# Fitting an antibody to a charged helical surface

How can an antibody grip a surface where lysines and arginines lie among acidic groups and hydrophobic patches? Every charge it covers gives up water and needs a suitable partner in return. That is the problem posed by this mostly helical site on a bacterial addiction module antitoxin.

Target sequence: MAIYYSAAFKRQVKRLVQRYPKIRDDIQPTIHALESGKTPGNRIQGTGCVLYKVRIKNTSAARGKSGGYRIIYYLQTANDVLLVTIYSKSEQSDITTSELLSIIKEE

Starting antibody Fv: VH: QVQLVQSGAEVKKPGASVKVSCKASGYIDIHQSIHWVRQAPGQGLEWIGKIQPEYGTTHFNQKFEDRATLTVDRSTSTVYMELSSLRSEDTAVYYCAKDEDFNLAYWGQGTTVTVSS VL: DIQMTQSPSSLSASVGDRVTITCRTSGNDDDFIAWYQQKPGKAPKLLIYNANFLADAVPSRFSGSGSGTDYTLTISSLQPEDFATYYCQHDDFSSWTFGGGTKVEIK

In silico complex, binder last:
Amino acid sequence: MAIYYSAAFKRQVKRLVQRYPKIRDDIQPTIHALESGKTPGNRIQGTGCVLYKVRIKNTSAARGKSGGYRIIYYLQTANDVLLVTIYSKSEQSDITTSELLSIIKEE
Amino acid sequence: QVQLVQSGAEVKKPGASVKVSCKASGYIDIHQSIHWVRQAPGQGLEWIGKIQPEYGTTHFNQKFEDRATLTVDRSTSTVYMELSSLRSEDTAVYYCAKDEDFNLAYWGQGTTVTVSS
Amino acid sequence: DIQMTQSPSSLSASVGDRVTITCRTSGNDDDFIAWYQQKPGKAPKLLIYNANFLADAVPSRFSGSGSGTDYTLTISSLQPEDFATYYCQHDDFSSWTFGGGTKVEIK
């Protein structure tokens, strides 16, 4: 599958890398799984879009107290995946459905 | 410490193909990629593409997409770059490089490829 | 395709001078920039990653700055060993592009 990166996703990675330098390597297992056609994580219900949330270990934090990262991705077509956003659980609450749909609409 | 050792210099005629090897020694994280970058005489650096050795997935600069092939032999920790339909403007030093957090921190010594009639 | 405009293409400076090299991208302002040093006959060496992080064992006289589409490499006090060509490099999460290079000559 082809992987596309939303503007929101890129902004979050650029922000998070300042505190968590290993974030880009931490993301790669998920990217490779998606490229191979797998859909890691759990489906987000009730959005009208095929959205998944996947938990990712934060190896920069390397602590059992970290909630890690969350990636939200959208299966746009059979061949296309949009990475919608990423966030650190230690920094914020889960993202809302309204926020997710707003990001997708701007793509 | 990671070391990247490349195959020796090549002289080719236009229309031929060349295959350059890049053997990795030392510790390699399975999520990191091997990139290929070339430099024509007196010119700047040009990214060709990358391969992730564990998954075999590749990405290319559009310019090279139809002529470049990247492969991996995991048993020998060796990545190969093949460039077909060679032209004189393909004369360059070809480098392999390993990323670490998407930064090219480790470079091979370079392989000179000369394309001349 | 991303285009990188690096300036100047060459410069001459004396030992002890402050040197500034600029790179402008046509790409998204949320992408990543790195800087490399290359000496004749040698492979490039990573200096700066993620716009402003110093790579391992790189002297502190090197610094990177910038955001959006405009980025700068600064050498605060030029040393004889800094004679080299410098390249910026853009990373849009999928593809990589190098700038045209800046040759730094020491008087």

The structures here are computed, as is every gain, loss or tie, and none is measured. Numbering runs sequentially along each chain, without an antibody numbering scheme. HC and LC mark the antibody's heavy and light chains, and residues with neither mark belong to the target. Each variant is compared with the parent, the best design so far.

## CDR-H3 and the light-chain loops

HC F102, in CDR-H3, rests against target R24 and Q28. How should HC F102W rank against the parent? Above it in predicted binding, so this variant becomes the parent. Tryptophan keeps those contacts, reaches I27 and hydrogen-bonds to the R24 backbone. Its broader ring and NH donor, which phenylalanine lacks, probably explain the gain.

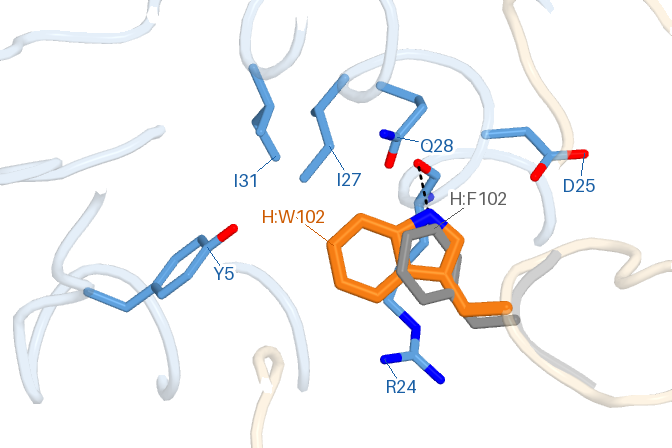
HC F102W is shown near target R24, I27 and Q28, with the old side chain gray, the new one orange and target residues blue. In every panel, a dashed line is a polar contact in that particular model; the discussion ignores those that don't recur across predictions.

LC D31 in CDR-L1 forms a salt bridge with K10 and a backbone hydrogen bond to K14, while LC S94 in CDR-L3 grazes Y5. Is binding preserved, improved or reduced by LC D31E with LC S94L? The prediction is reduced, and the parent stays. Leucine packs on Y5, but glutamate keeps only the K14 bond, and LC D92 loses its backbone bond to K10. The longer acid may fit poorly, though the two swaps cannot be separated.

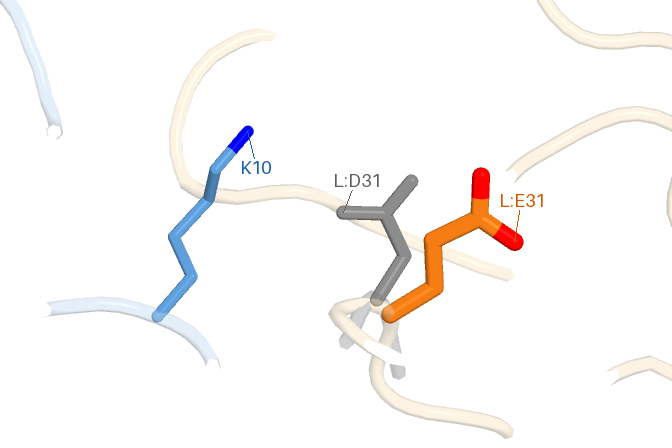
LC D31E is shown beside target K10.

HC D101 in CDR-H3 packs on K22 and makes a backbone hydrogen bond to D25, close to that residue's negative charge. Would you estimate that HC D101N improves, impairs or maintains binding? It likely improves it, by prediction, and is carried forward. Asparagine packs on D25, bonds to its backbone and adds a backbone bond to R24. An amide of similar size probably relieves the repulsion while supplying a hydrogen-bond donor.

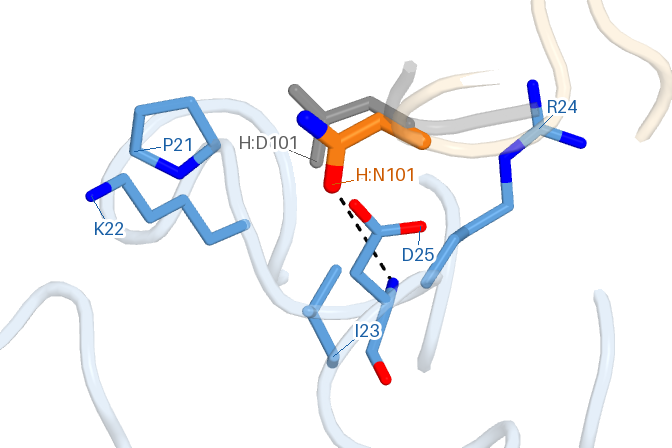
HC D101N is shown with target residues P21 through D25.

## CDR-H2 and other loops around the site

In CDR-H2, HC Y55 lies against H32 and S36, and HC T57 hydrogen-bonds to E35. Will the target be held less tightly after HC Y55N with HC T57V? No, the model has it held more tightly, and both swaps join the parent. Asparagine bonds to E35 and the H32 backbone, while valine packs on E35. The pair seems to suit this polar helix end, but neither swap can take the credit alone.

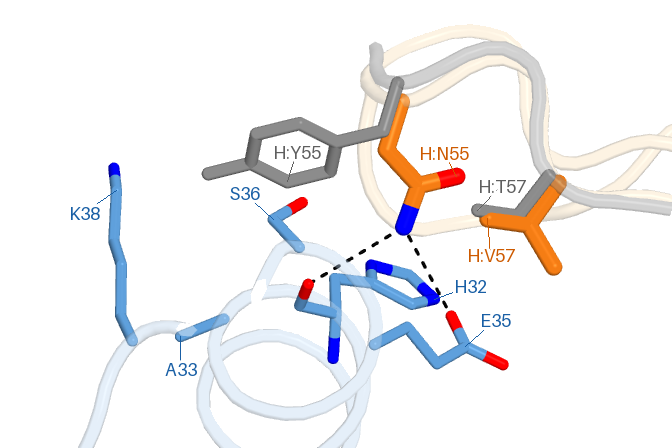
HC Y55N and HC T57V are shown near target H32, E35 and S36.

LC D30 in CDR-L1 lies along K10 and R11. Where should LC D30N rank? Level with the parent in predicted binding, so it is not kept. Asparagine packs on the same residues, suggesting that a negative charge adds little here despite the basic neighbors.

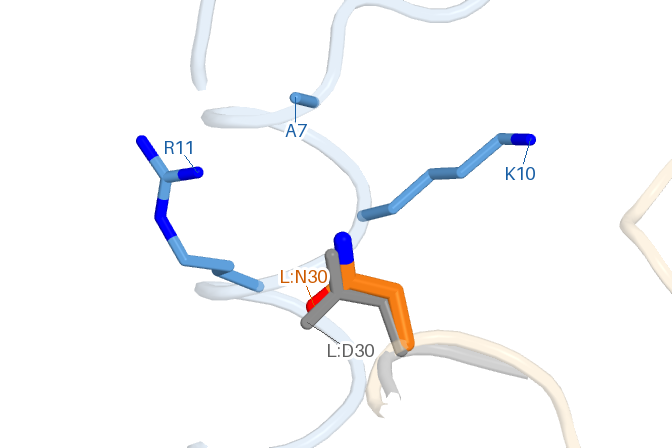
LC D30N is shown beside target A7, K10 and R11.

In the current parent, HC N101 packs on K22 and D25 and hydrogen-bonds to D25. HC W102 touches Y5, R24, I27, Q28 and I31 and bonds to the R24 backbone. Does HC N101Y with HC W102Y preserve, improve or reduce binding? Predicted binding falls sharply, and the pair is dropped. HC Y101 still packs but loses the hydrogen bonds. HC Y102 bonds to Q28, yet gives up Y5, I27, I31 and the R24 backbone bond. Either set of losses could account for the fall.

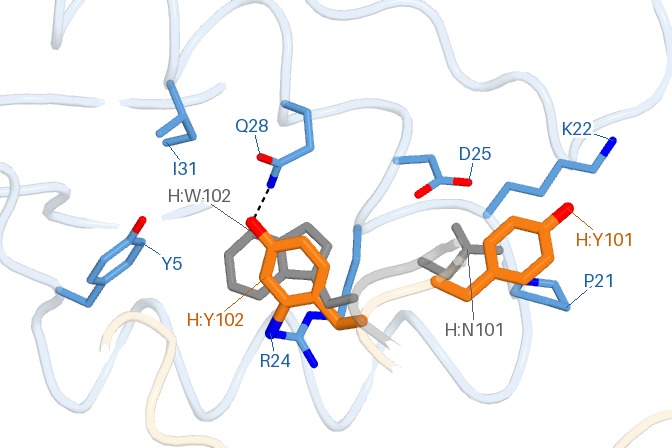
HC W102Y and HC N101Y are shown among target Y5, K22, R24, D25, Q28 and I31.

HC H59 in CDR-H2 only brushes E35. Is HC H59D likely to improve, impair or maintain binding? It is expected to impair it, so histidine stays. Aspartate finds no steady contact, and HC N55 loses its bond to the H32 backbone. A new negative charge near E35 plausibly unsettles the loop.

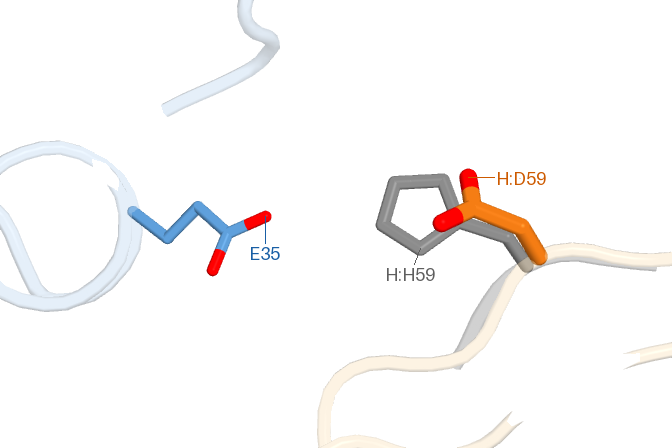
HC H59D is shown near target E35.

## The light-chain face and its heavy-chain neighbors

LC F32 in CDR-L1 covers V13, K14, V17 and R24, and LC D91 in CDR-L3 forms a salt bridge with R24. Will the target be bound less tightly after LC F32H with LC D91N? Yes, far less tightly in the prediction, and the parent stands. Histidine retains only R24, and asparagine has no steady partner. Hydrophobic cover and a charge pair vanish together, so their separate costs are unknown.

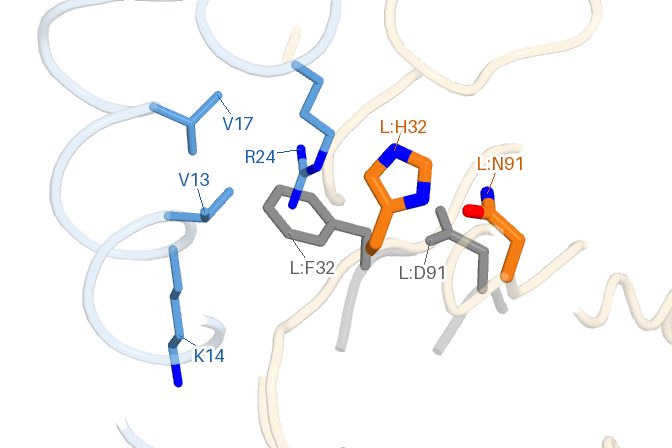
LC F32H and LC D91N are shown with target V13, K14, V17 and R24.

LC S94 has only its glancing contact with Y5. How does LC S94Q rank against the parent? About level in computed binding, so serine remains. Glutamine packs on Y5 and bonds to the I3 backbone. These added contacts bring no clear gain, and the structure does not show why.

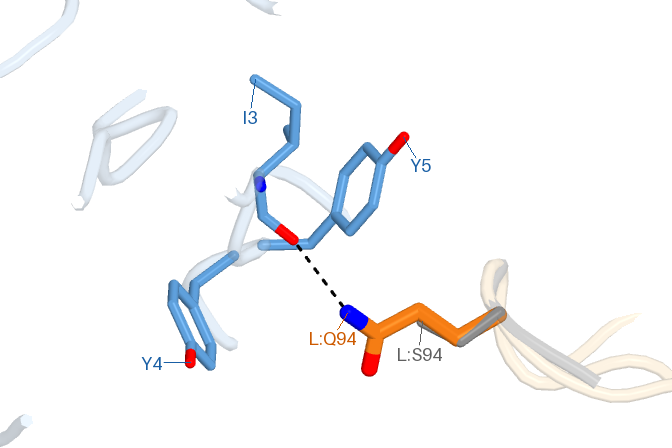
LC S94Q is shown beside target I3, Y4 and Y5.

HC Q52 in CDR-H2 both packs on and hydrogen-bonds to H32. Is binding preserved, improved or reduced following HC Q52V? It is predicted to be preserved, and the parent is unchanged. Valine keeps the packing without the bond, while HC H59 gains a bond to E35. The glutamine's bond may be dispensable, or the new one may offset its loss.

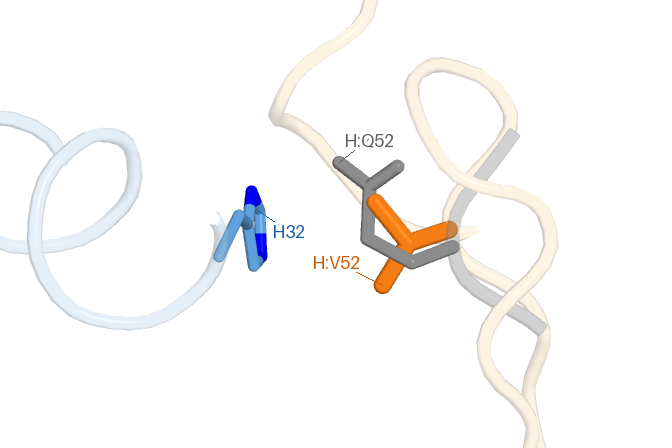
HC Q52V is shown against target H32.

LC D30 still rests on K10 and R11. Would you expect LC D30Y to improve, impair or maintain binding? The estimate is that it maintains it, and aspartate stays. Tyrosine extends the packing to A7, while HC N55 loses its H32 backbone bond. With an acid, an amide and an aromatic ring faring alike, this position appears tolerant.

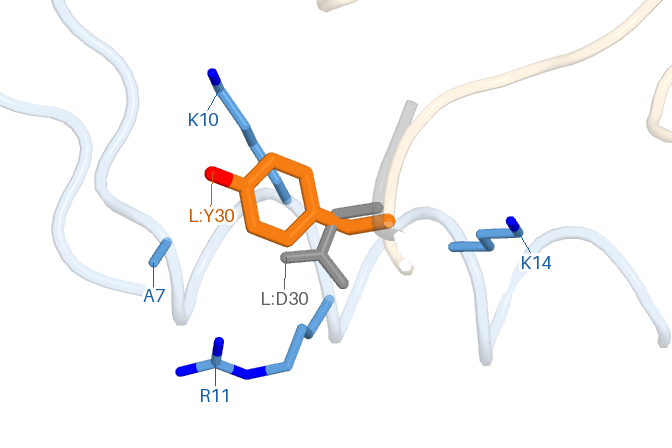
LC D30Y is shown with target A7, K10, R11 and K14.

HC E100 in CDR-H3 skims D25, and LC F93 in CDR-L3 packs on Y5, K10 and V13. Does the hold loosen after HC E100S with LC F93Y? No, it is modelled as about equally tight, and neither swap is kept. Serine also skims D25, while tyrosine keeps Y5 and K10 but leaves V13. Both swaps may be tolerated, or their effects may cancel.

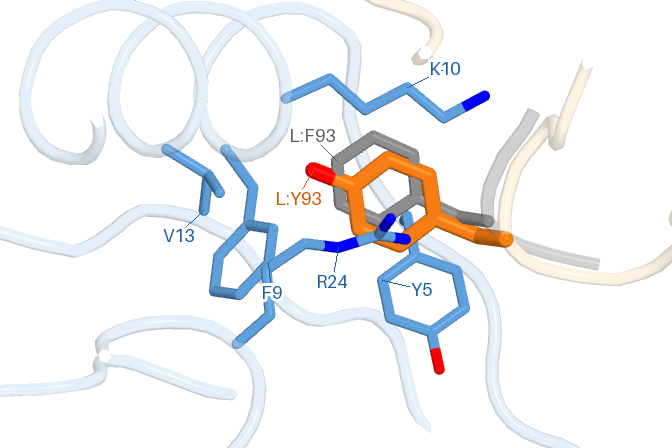
LC F93Y is shown near target Y5, K10, V13 and R24.

## Around target R24 and D25

HC N101 lies against K22 and D25, and its hydrogen bonds to D25 involve the backbones of both residues. Where does HC N101P rank? Far below the parent in predicted binding, so asparagine stays. The model cannot place this variant on the target with confidence, leaving its contacts unknown. Proline has no backbone NH and restricts loop shape, either of which could disrupt the fit.

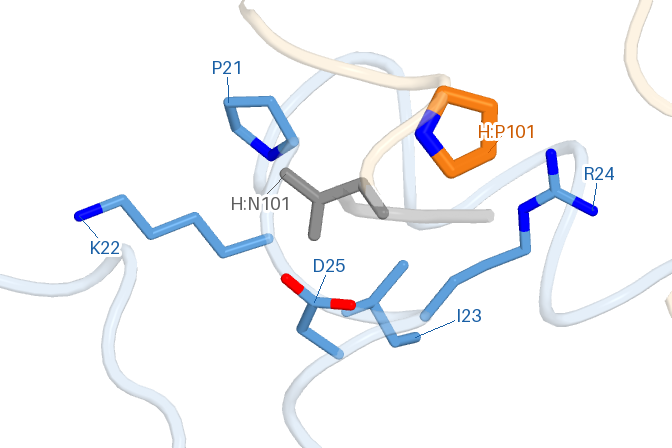
HC N101P is laid onto the parent's pose beside target P21 through D25.

Next door, HC E100 is only just in contact with D25. Does HC E100Q preserve, improve or reduce binding? Computed binding is preserved, and the parent is retained. Glutamine is just as peripheral. Removing an acid probably matters less here than at HC position 101, which sits firmly against the target.

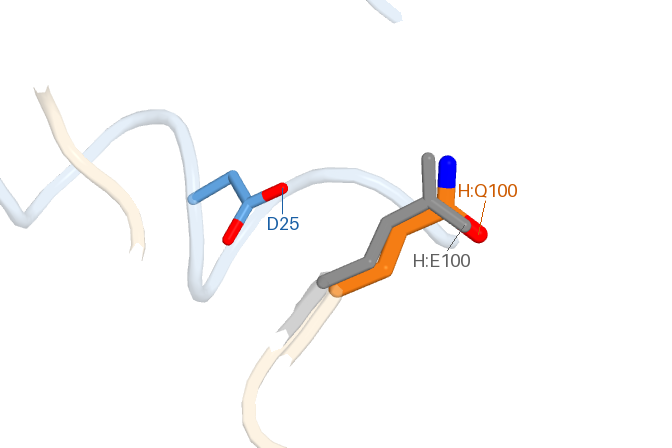
HC E100Q is shown near target D25.

HC H31 in CDR-H1 packs on target P29 and H32 and hydrogen-bonds to the latter, while HC N103 in CDR-H3 grazes R24. Should HC H31N with HC N103D improve, impair or maintain binding? The prediction says impair, and the pair is set aside. Aspartate gains a salt bridge with R24. Asparagine keeps P29 but trades H32 for D25, and HC Q52 also loses its bond to H32. Releasing that histidine may outweigh the new charge pair, though neither swap is tested alone.

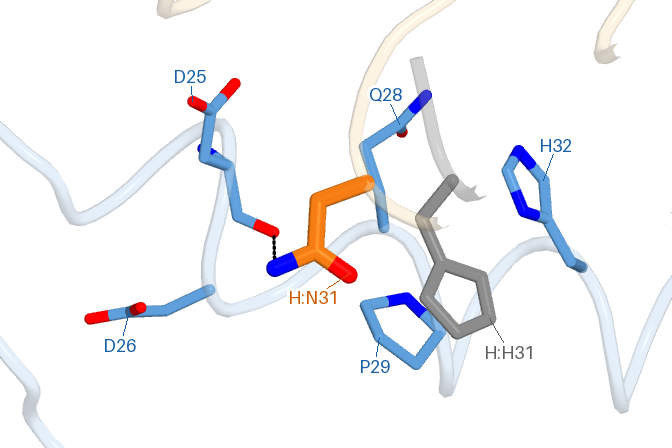
HC H31N is shown near target D25, P29 and H32.

LC D91 pairs with the positive charge of R24. Will the target be bound less tightly after LC D91L? Yes, predicted binding is much weaker, so aspartate is kept. Leucine hardly reaches R24, and HC W102 loses both its Y5 contact and its bond to the R24 backbone. The salt bridge probably helps organize this central region, which also fits the earlier fall with LC D91N and LC F32H.

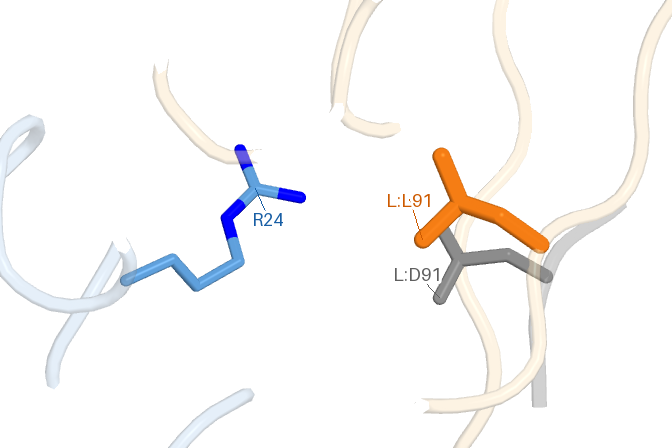
LC D91L is shown beside target R24.

## What this target asks of a binder

The best design carries HC Y55N, HC T57V, HC D101N and HC F102W, with the light chain unchanged. Its predicted binding is far better than that of the start, and its interface is modelled with confidence.

Final design: VH: QVQLVQSGAEVKKPGASVKVSCKASGYIDIHQSIHWVRQAPGQGLEWIGKIQPENGVTHFNQKFEDRATLTVDRSTSTVYMELSSLRSEDTAVYYCAKDENWNLAYWGQGTTVTVSS VL: DIQMTQSPSSLSASVGDRVTITCRTSGNDDDFIAWYQQKPGKAPKLLIYNANFLADAVPSRFSGSGSGTDYTLTISSLQPEDFATYYCQHDDFSSWTFGGGTKVEIK

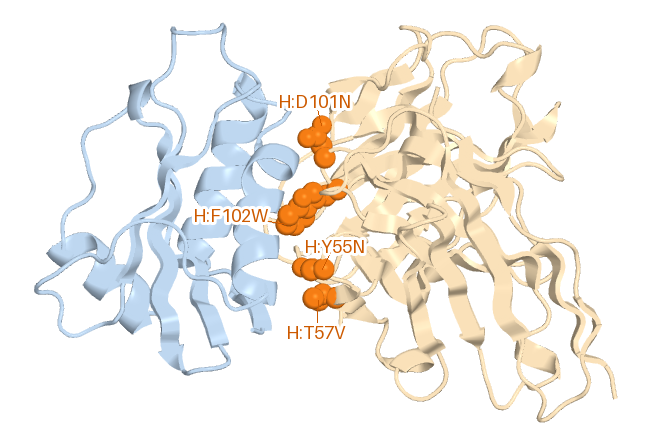
The final complex is shown with the target pale blue, the binder pale orange and the side chains that differ from the start as orange spheres.

The predictions favor an interface centered on target R24. An aspartate at LC 91 meets its charge, while a tryptophan at HC 102 bonds to its backbone and spreads over Y5, I27, Q28 and I31. Beside D25, they favor a small neutral amide at HC 101.

On less direct evidence from paired swaps, they favor phenylalanine at LC 32 over V13 and V17, histidine at HC 31 against H32, and asparagine at HC 55 with valine at HC 57 near E35. LC 30, HC 52 and HC 100 accept the alternatives tried, as LC 94 accepts glutamine, without predicted benefit.

The predictions argue against an acid pressed close to D25 or E35, proline at HC 101, tyrosines at HC 101 and 102 together, and removing the charge at LC 91. An extra contact alone is no assurance of better predicted binding.